The target was a DUF3310 domain-containing protein from Convivina. Its site was a largely helical surface toward the C-terminus, where a short loop led into a helix bearing both hydrophobic and charged side chains.

Target sequence: MEELVHPQRYVGKNGTEVFDIIDEWELNYYQGNVVKYLIRHRNKGGKQDLEKALVYLRHILTENELGQRSRRIVDFEYFQFEYLQDEFDIGLNERMAIECMVRAKQTGMWSYIDIAIEYVKREIKQRYE

Starting minibinder, 93 residues: MKKFIEAAKRLAELYFEGDENNKEEIEEAMKEVLKEMLEVLKELKDENQLEALDKNPNAYWKKIKEEYGVKAAAVFGVYVEENLKEFLKEQEQ

Every structure and binding effect described here was predicted by computer, and none was measured. Each mutant was made from the best binder so far, called the template, and replaced it only if predicted to bind better. Edits always refer to binder residues.

## Mutant 1: N21L and A74G

N21, in a binder loop, had no lasting contact with the target, while A74 in helix 5 rested against target I115. Computationally, the binder carrying both edits bound very unfavorably compared with the template. No reliable complex emerged. Glycine removes the methyl group that met I115 and tends to loosen helices, which may have mattered, though the loop edit could also have contributed.

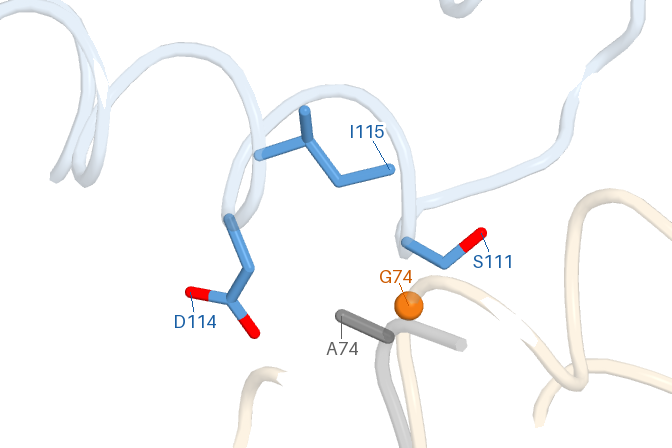
A74G beside target S111, D114 and I115, with the old side chain in gray, the new one in orange and target residues in blue. Each close-up shows one of several predicted models, with close polar atoms joined by dashes; the text follows the consensus of the predictions, so the two can differ.

## Mutant 2: Y15L, V70R and A74F

Y15 in helix 1 lay against target Y119, hydrogen-bonded to it, and made a backbone hydrogen bond to target R122. In helix 5, V70 touched target D114 and A74 touched target I115. For predicted binding, the three edits together were highly detrimental, and the binder's placement became uncertain. Arginine might have paired with D114, but two long side chains replacing small ones plausibly crowded helix 5 away from the target.

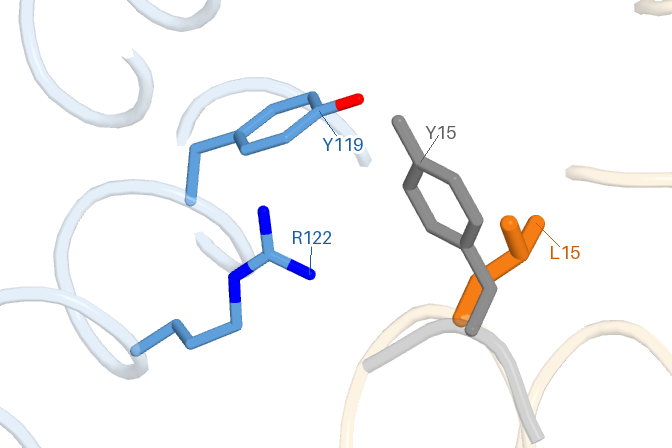
Y15L near target Y119 and R122, with the mutant laid onto the template's pose.

## Mutant 3: P57E and K65I

Both positions lay in helix 4, where P57 leaned on target M109 and K65 formed a salt bridge with target D114. What these edits did to modelled binding was weaken it severely, leaving no trustworthy pose. Isoleucine cannot form a salt bridge, and glutamate offers a charge where methionine had met a nonpolar ring, so either change could have been costly.

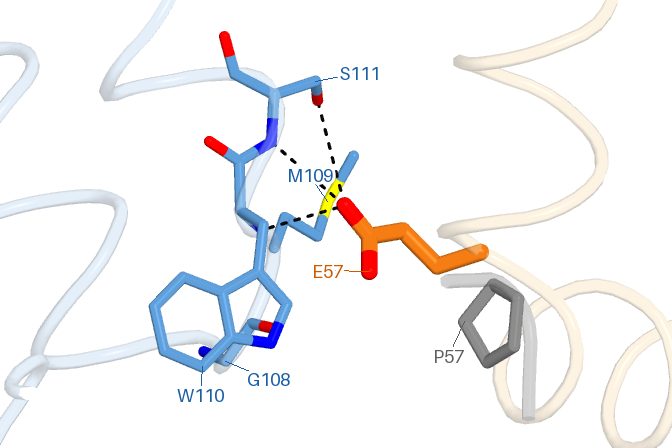
P57E beside target G108, M109, W110 and S111.

## Mutant 4: Y15L, F16Q and A74S

Next to Y15 and its contacts with target Y119 and R122, F16 spread its ring over target E118, Y119 and R122. A74 met target I115. In this mutant, the predicted bond with the target was far weaker than in the template, and no contacts could be assigned. Glutamine and serine both put polar groups where nonpolar ones had packed, a likely penalty unless they find hydrogen-bond partners.

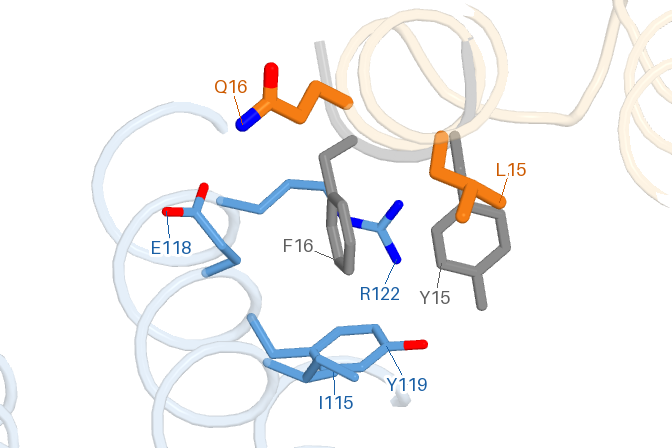
F16Q and Y15L near target I115, E118, Y119 and R122, superimposed on the template's pose.

## Mutant 5: A73R, A74Q and E82M

All three edits fell in helix 5. A73 grazed target S111, A74 sat against target I115, and E82 only brushed target Y112. Carrying these edits, the binder was greatly impaired in computed binding relative to the template, with no dependable docking. Two adjacent alanines had become long polar residues, which probably needed more room than this face of the helix had.

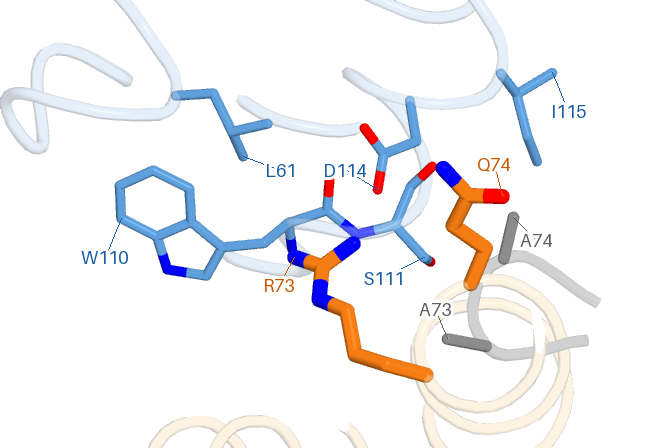
A74Q and A73R near target W110, S111, D114 and I115, shown in the template's pose.

## Mutant 6: K65R, A74P and V78N

K65 paired with target D114, A74 contacted target I115, and V78, a turn further along helix 5, nestled against target Y112 and I115. Computationally, this mutant bound much less favorably than the template, and its orientation was unresolved. Arginine kept the positive charge, so suspicion fell more on proline, which interrupts helical hydrogen bonding, and on polar asparagine facing a hydrophobic patch.

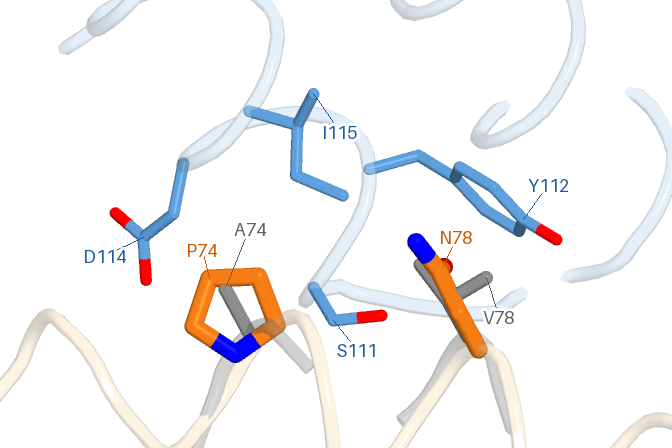
V78N and A74P near target S111, Y112, D114 and I115, overlaid on the template's pose.

## Mutant 7: E20D, K65L and V78H

Loop residue E20 had no steady partner, K65 supplied the salt bridge to target D114, and V78 covered target Y112 and I115. As far as modelled binding went, the combination was very harmful, yielding no credible complex. Leucine gave up the charge pairing, and histidine brought a larger, more polar ring to valine's place. Both seemed likelier causes than shortening the loop's acidic side chain.

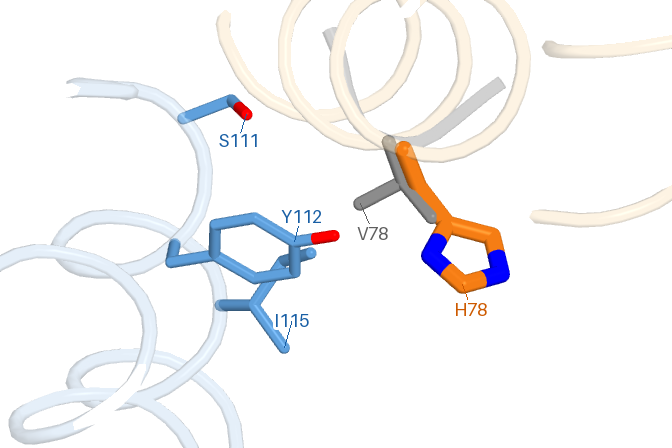
V78H near target S111, Y112 and I115, with the mutant placed in the template's pose.

## Mutant 8: F16Q and G77Y

F16 packed against target E118, Y119 and R122, while G77 in helix 5 lightly touched target M109 and S111. The predicted effect of the pair was to weaken binding sharply, and no clear binding mode remained. Glutamine lacks phenylalanine's broad nonpolar face, and tyrosine may not have fitted where there had been no side chain.

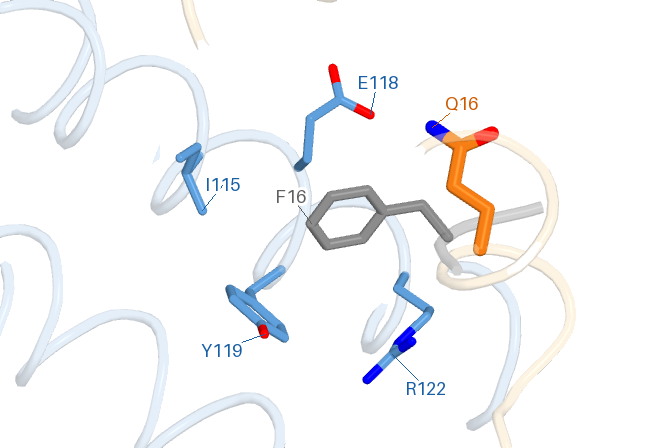
F16Q near target I115, E118, Y119 and R122, superimposed on the template's pose.

## Mutant 9: P57N and V78I

P57 lay on target M109, and V78 on target Y112 and I115. In this mutant, the computed association was far weaker than in the template, without a reliable pose. Isoleucine adds only one carbon to valine, so either that space was very tight or replacing proline's rigid, nonpolar ring was costly. The pair could not distinguish these readings.

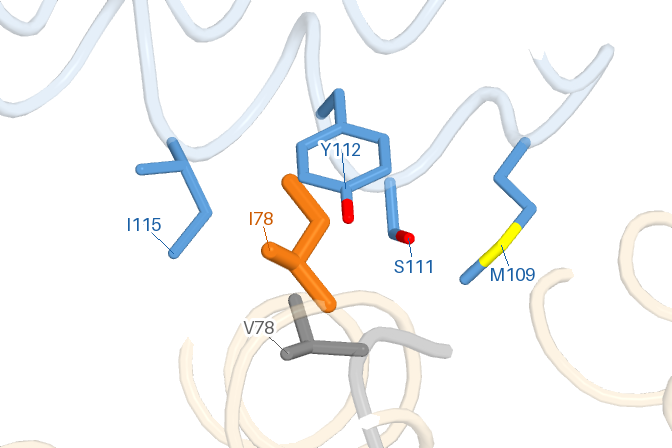
V78I beside target M109, S111, Y112 and I115.

## Mutant 10: E17R and V78L

E17 in helix 1 just reached target K125, and V78 filled the space by target Y112 and I115. With these edits, the binder was heavily impaired in predicted binding, and its position was left in doubt. Arginine set a positive charge near a lysine, inviting repulsion. Leucine stayed hydrophobic but is longer and branches differently, suggesting that shape might matter at position 78.

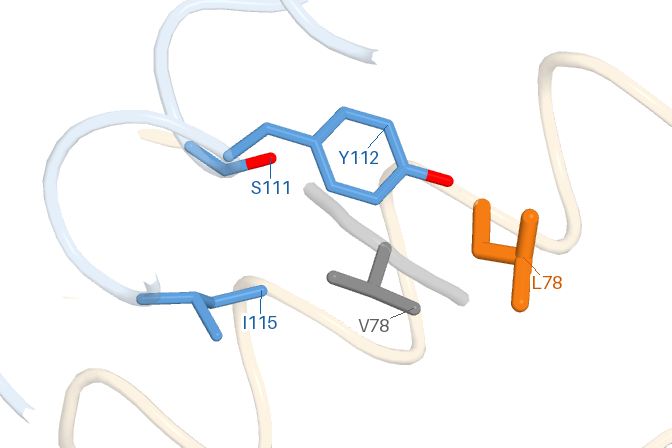
V78L beside target S111, Y112 and I115.

## Mutant 11: F16L, E20K and A74V

F16 contacted target E118, Y119 and R122, E20 had no persistent contact, and A74 abutted target I115. Computationally, the triple mutant compared very poorly with the template and gave no convincing complex. Both interface edits preserved hydrophobicity, but leucine lacks a flat ring and valine is wider than alanine, so the fit may have suffered. A role for the loop's charge reversal could not be excluded.

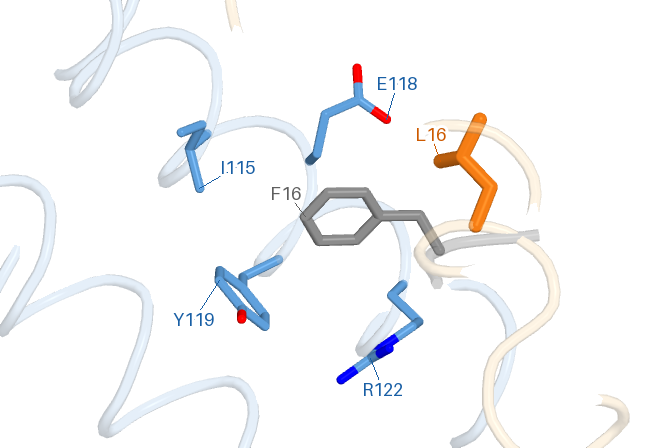
F16L near target I115, E118, Y119 and R122, shown in the template's pose.

## Mutant 12: F16N and A74G

These edits shortened F16, which lay across target E118, Y119 and R122, and A74, the neighbor of target I115. For binding in the model, they were strongly detrimental, and no arrangement could be trusted. Each removed nonpolar surface, probably loosening the hold of helices 1 and 5 at once.

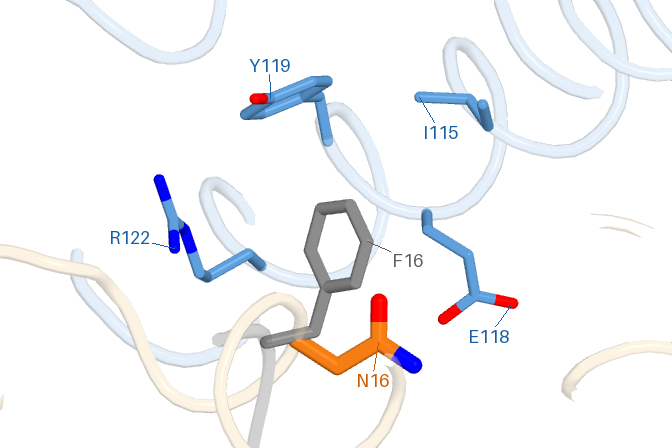
F16N near target I115, E118, Y119 and R122, overlaid on the template's pose.

## Mutant 13: N58D and W61S

In helix 4, N58 hydrogen-bonded to the backbone of target G108 and W110 and also packed against W110. Binder W61 rested on target L61, W110 and S111. What the edits did to predicted binding was reduce it drastically, with no well-defined pose left. Aspartate resembles asparagine in shape, but its side chain cannot donate hydrogen bonds, and serine offers little of tryptophan's surface. Together they likely dismantled the grip around W110.

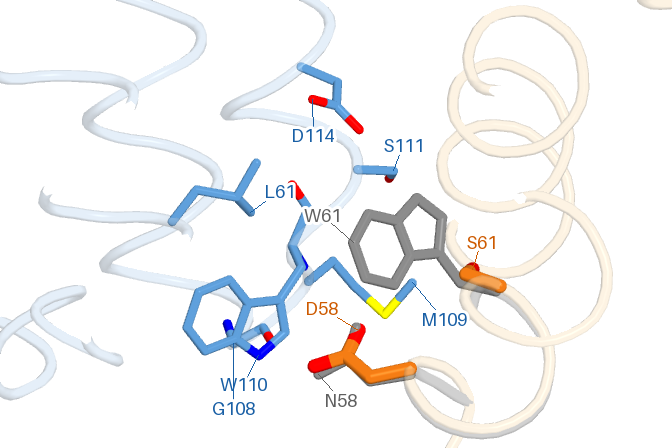
N58D and W61S near target L61, G108, M109, W110 and S111, laid onto the template's pose.

## Mutant 14: F16I, K65M and E81L

F16 covered target E118, Y119 and R122, and K65 paired with target D114. E81 in helix 5 lay against target T107, M109 and Y112 and hydrogen-bonded to Y112. In this mutant, the modelled bond was much weaker than in the template, and the docking was indeterminate. Three aliphatic side chains apparently could not replace an aromatic ring, a salt bridge and a hydrogen bond.

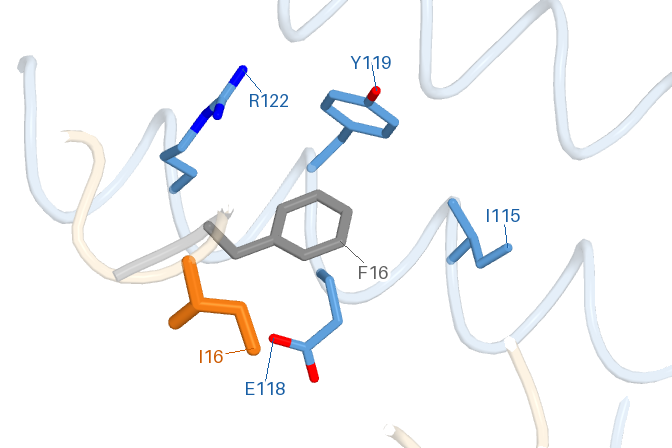
F16I near target I115, E118, Y119 and R122, placed in the template's pose.

## Mutant 15: E20Q, A74L and V78Y

E20 had no regular partner on the target, whereas A74 and V78 shared target I115, with V78 also touching target Y112. Carrying these edits, the binder was far poorer than the template in computed binding and had no secure placement. Enlarging residues on consecutive turns of helix 5 plausibly prevented its close approach.

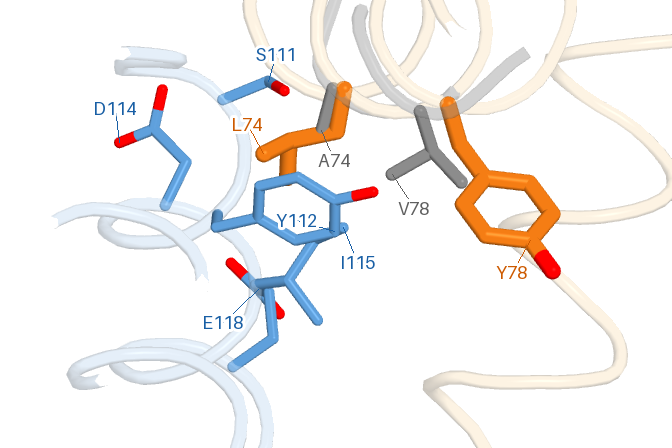
V78Y and A74L near target S111, Y112, D114, I115 and E118, superimposed on the template's pose.

## Mutant 16: Y15L and K71R

Y15 packed against and hydrogen-bonded to target Y119, and made a backbone hydrogen bond to target R122. K71 in helix 5 only skimmed target E118. Computationally, the binder carrying both edits bound favorably compared with the template, and it became the new template.

R71 packed along E118 and formed a salt bridge with it. L15 lost the Y119 contacts but kept the backbone bond to R122. Elsewhere, F16 traded its contact with R122 for one with target I115, and binder W61 gained a hydrogen bond to target S111. Arginine's longer reach and broad charged group offered a likely explanation, although neither edit was tested alone. Y15L was evidently tolerable here, which pointed toward its companion edits as the trouble in mutants 2 and 4.

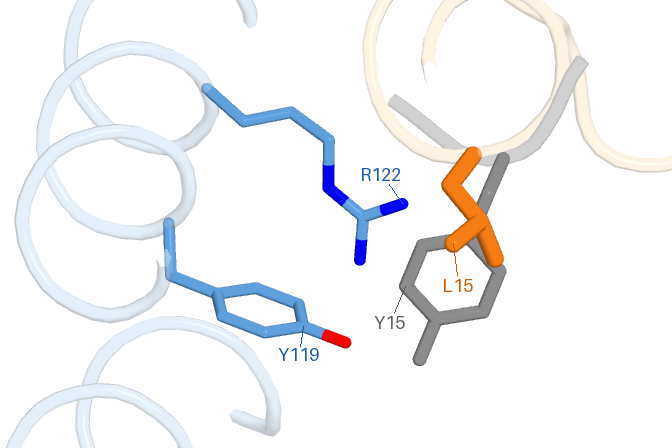
Y15L beside target Y119 and R122.

## Mutant 17: G18A, A73G and V75I

G18, in the loop after helix 1, and V75, in helix 5, had no steady target contacts. A73 made a backbone hydrogen bond to target S111 in this template. As far as predicted binding went, the edits were beneficial, and all three were carried forward alongside Y15L and K71R.

A18 made a backbone hydrogen bond to target R122, and binder N21 gained a hydrogen bond to the same arginine. G73 now only grazed S111, and I75 brushed target I115. Binder V78 gained a backbone hydrogen bond to S111, while W61 lost its hydrogen bond there. Alanine, being less flexible than glycine, may have steadied the loop against R122 while helix 5 settled slightly differently, but no single edit could be credited.

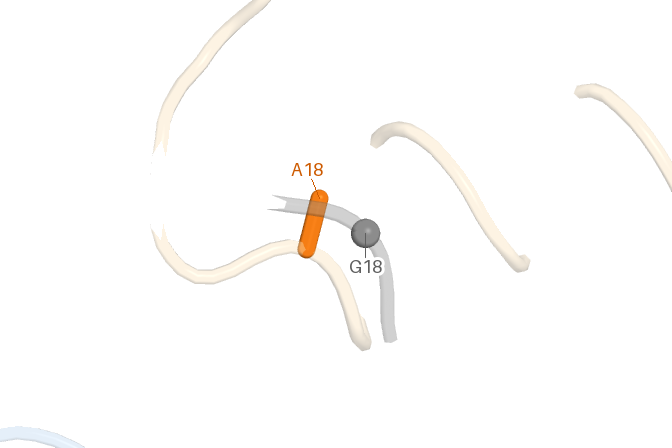
G18A, with no target residue close enough to be drawn.

## Mutant 18: W61F, A74T and V78I

Binder W61 lay against target L61, M109, W110 and S111, and A74 against target I115. V78 packed on target Y112 and made its backbone hydrogen bond to S111. The computed effect of these edits was to weaken binding greatly, so the template was kept. No reliable complex was obtained. Phenylalanine covers less area than tryptophan, while threonine and isoleucine each add bulk to helix 5, so even modest changes may have spoiled a close fit.

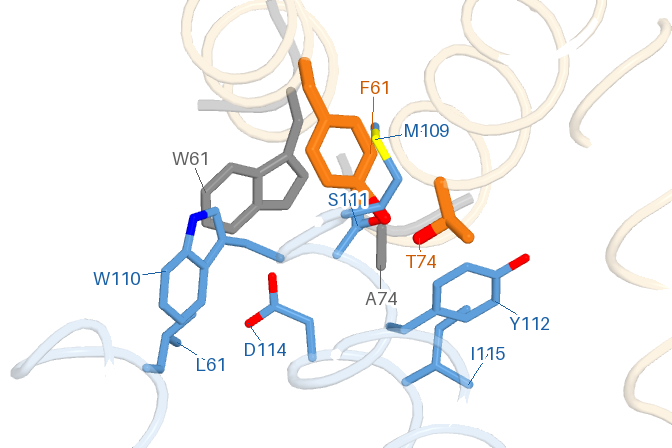
W61F and A74T among target L61, M109, W110, S111, Y112, D114 and I115.

## What the target wanted

The best design overall was mutant 17, carrying Y15L, G18A, K71R, A73G and V75I. It had a confidently modelled interface and was predicted to bind far better than the starting binder.

Final sequence: MKKFIEAAKRLAELLFEADENNKEEIEEAMKEVLKEMLEVLKELKDENQLEALDKNPNAYWKKIKEEYGVRAGAIFGVYVEENLKEFLKEQEQ

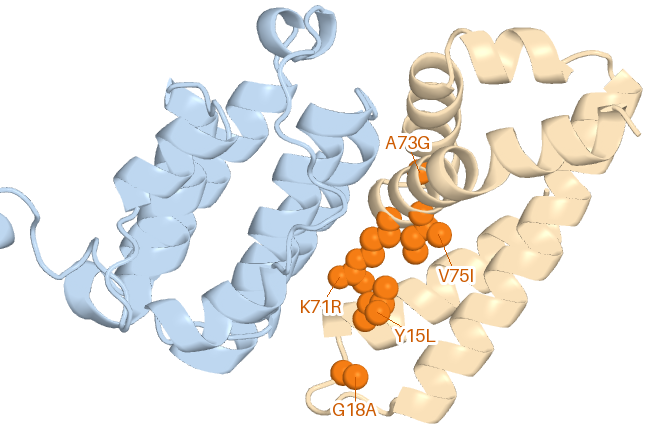
The final complex, with the target in pale blue, the binder in pale orange and side chains that differ from the start as orange spheres.

The predictions favored a closely fitted nonpolar center. On the binder, this meant aromatic F16 against target I115, E118 and Y119, small A74 against target I115, and compact V78 against target Y112. Helix 4 added P57 on target M109 and the large W61 ring across target L61, M109, W110 and S111.

Around that center, they favored matched polar groups. Binder K65 and R71 supplied positive charges for target D114 and E118, and binder E17 a negative charge for target K125. The binder's N58 amide bonded to the backbone of target G108 and W110, and its E81 carboxylate to target Y112. Binder L15, A18 and N21 hydrogen-bonded to target R122, and binder D19 to target Q126, mostly through backbone bonds.

The changes to avoid, by these predictions, were shrinking or enlarging A74, enlarging V78 or making it polar, replacing the rings of F16, P57 or W61, and removing the charge of K65. Because edits always came in groups, these cautions were inferred from combinations. The predicted gains came with the center left intact and new salt bridges and hydrogen bonds formed at its rim.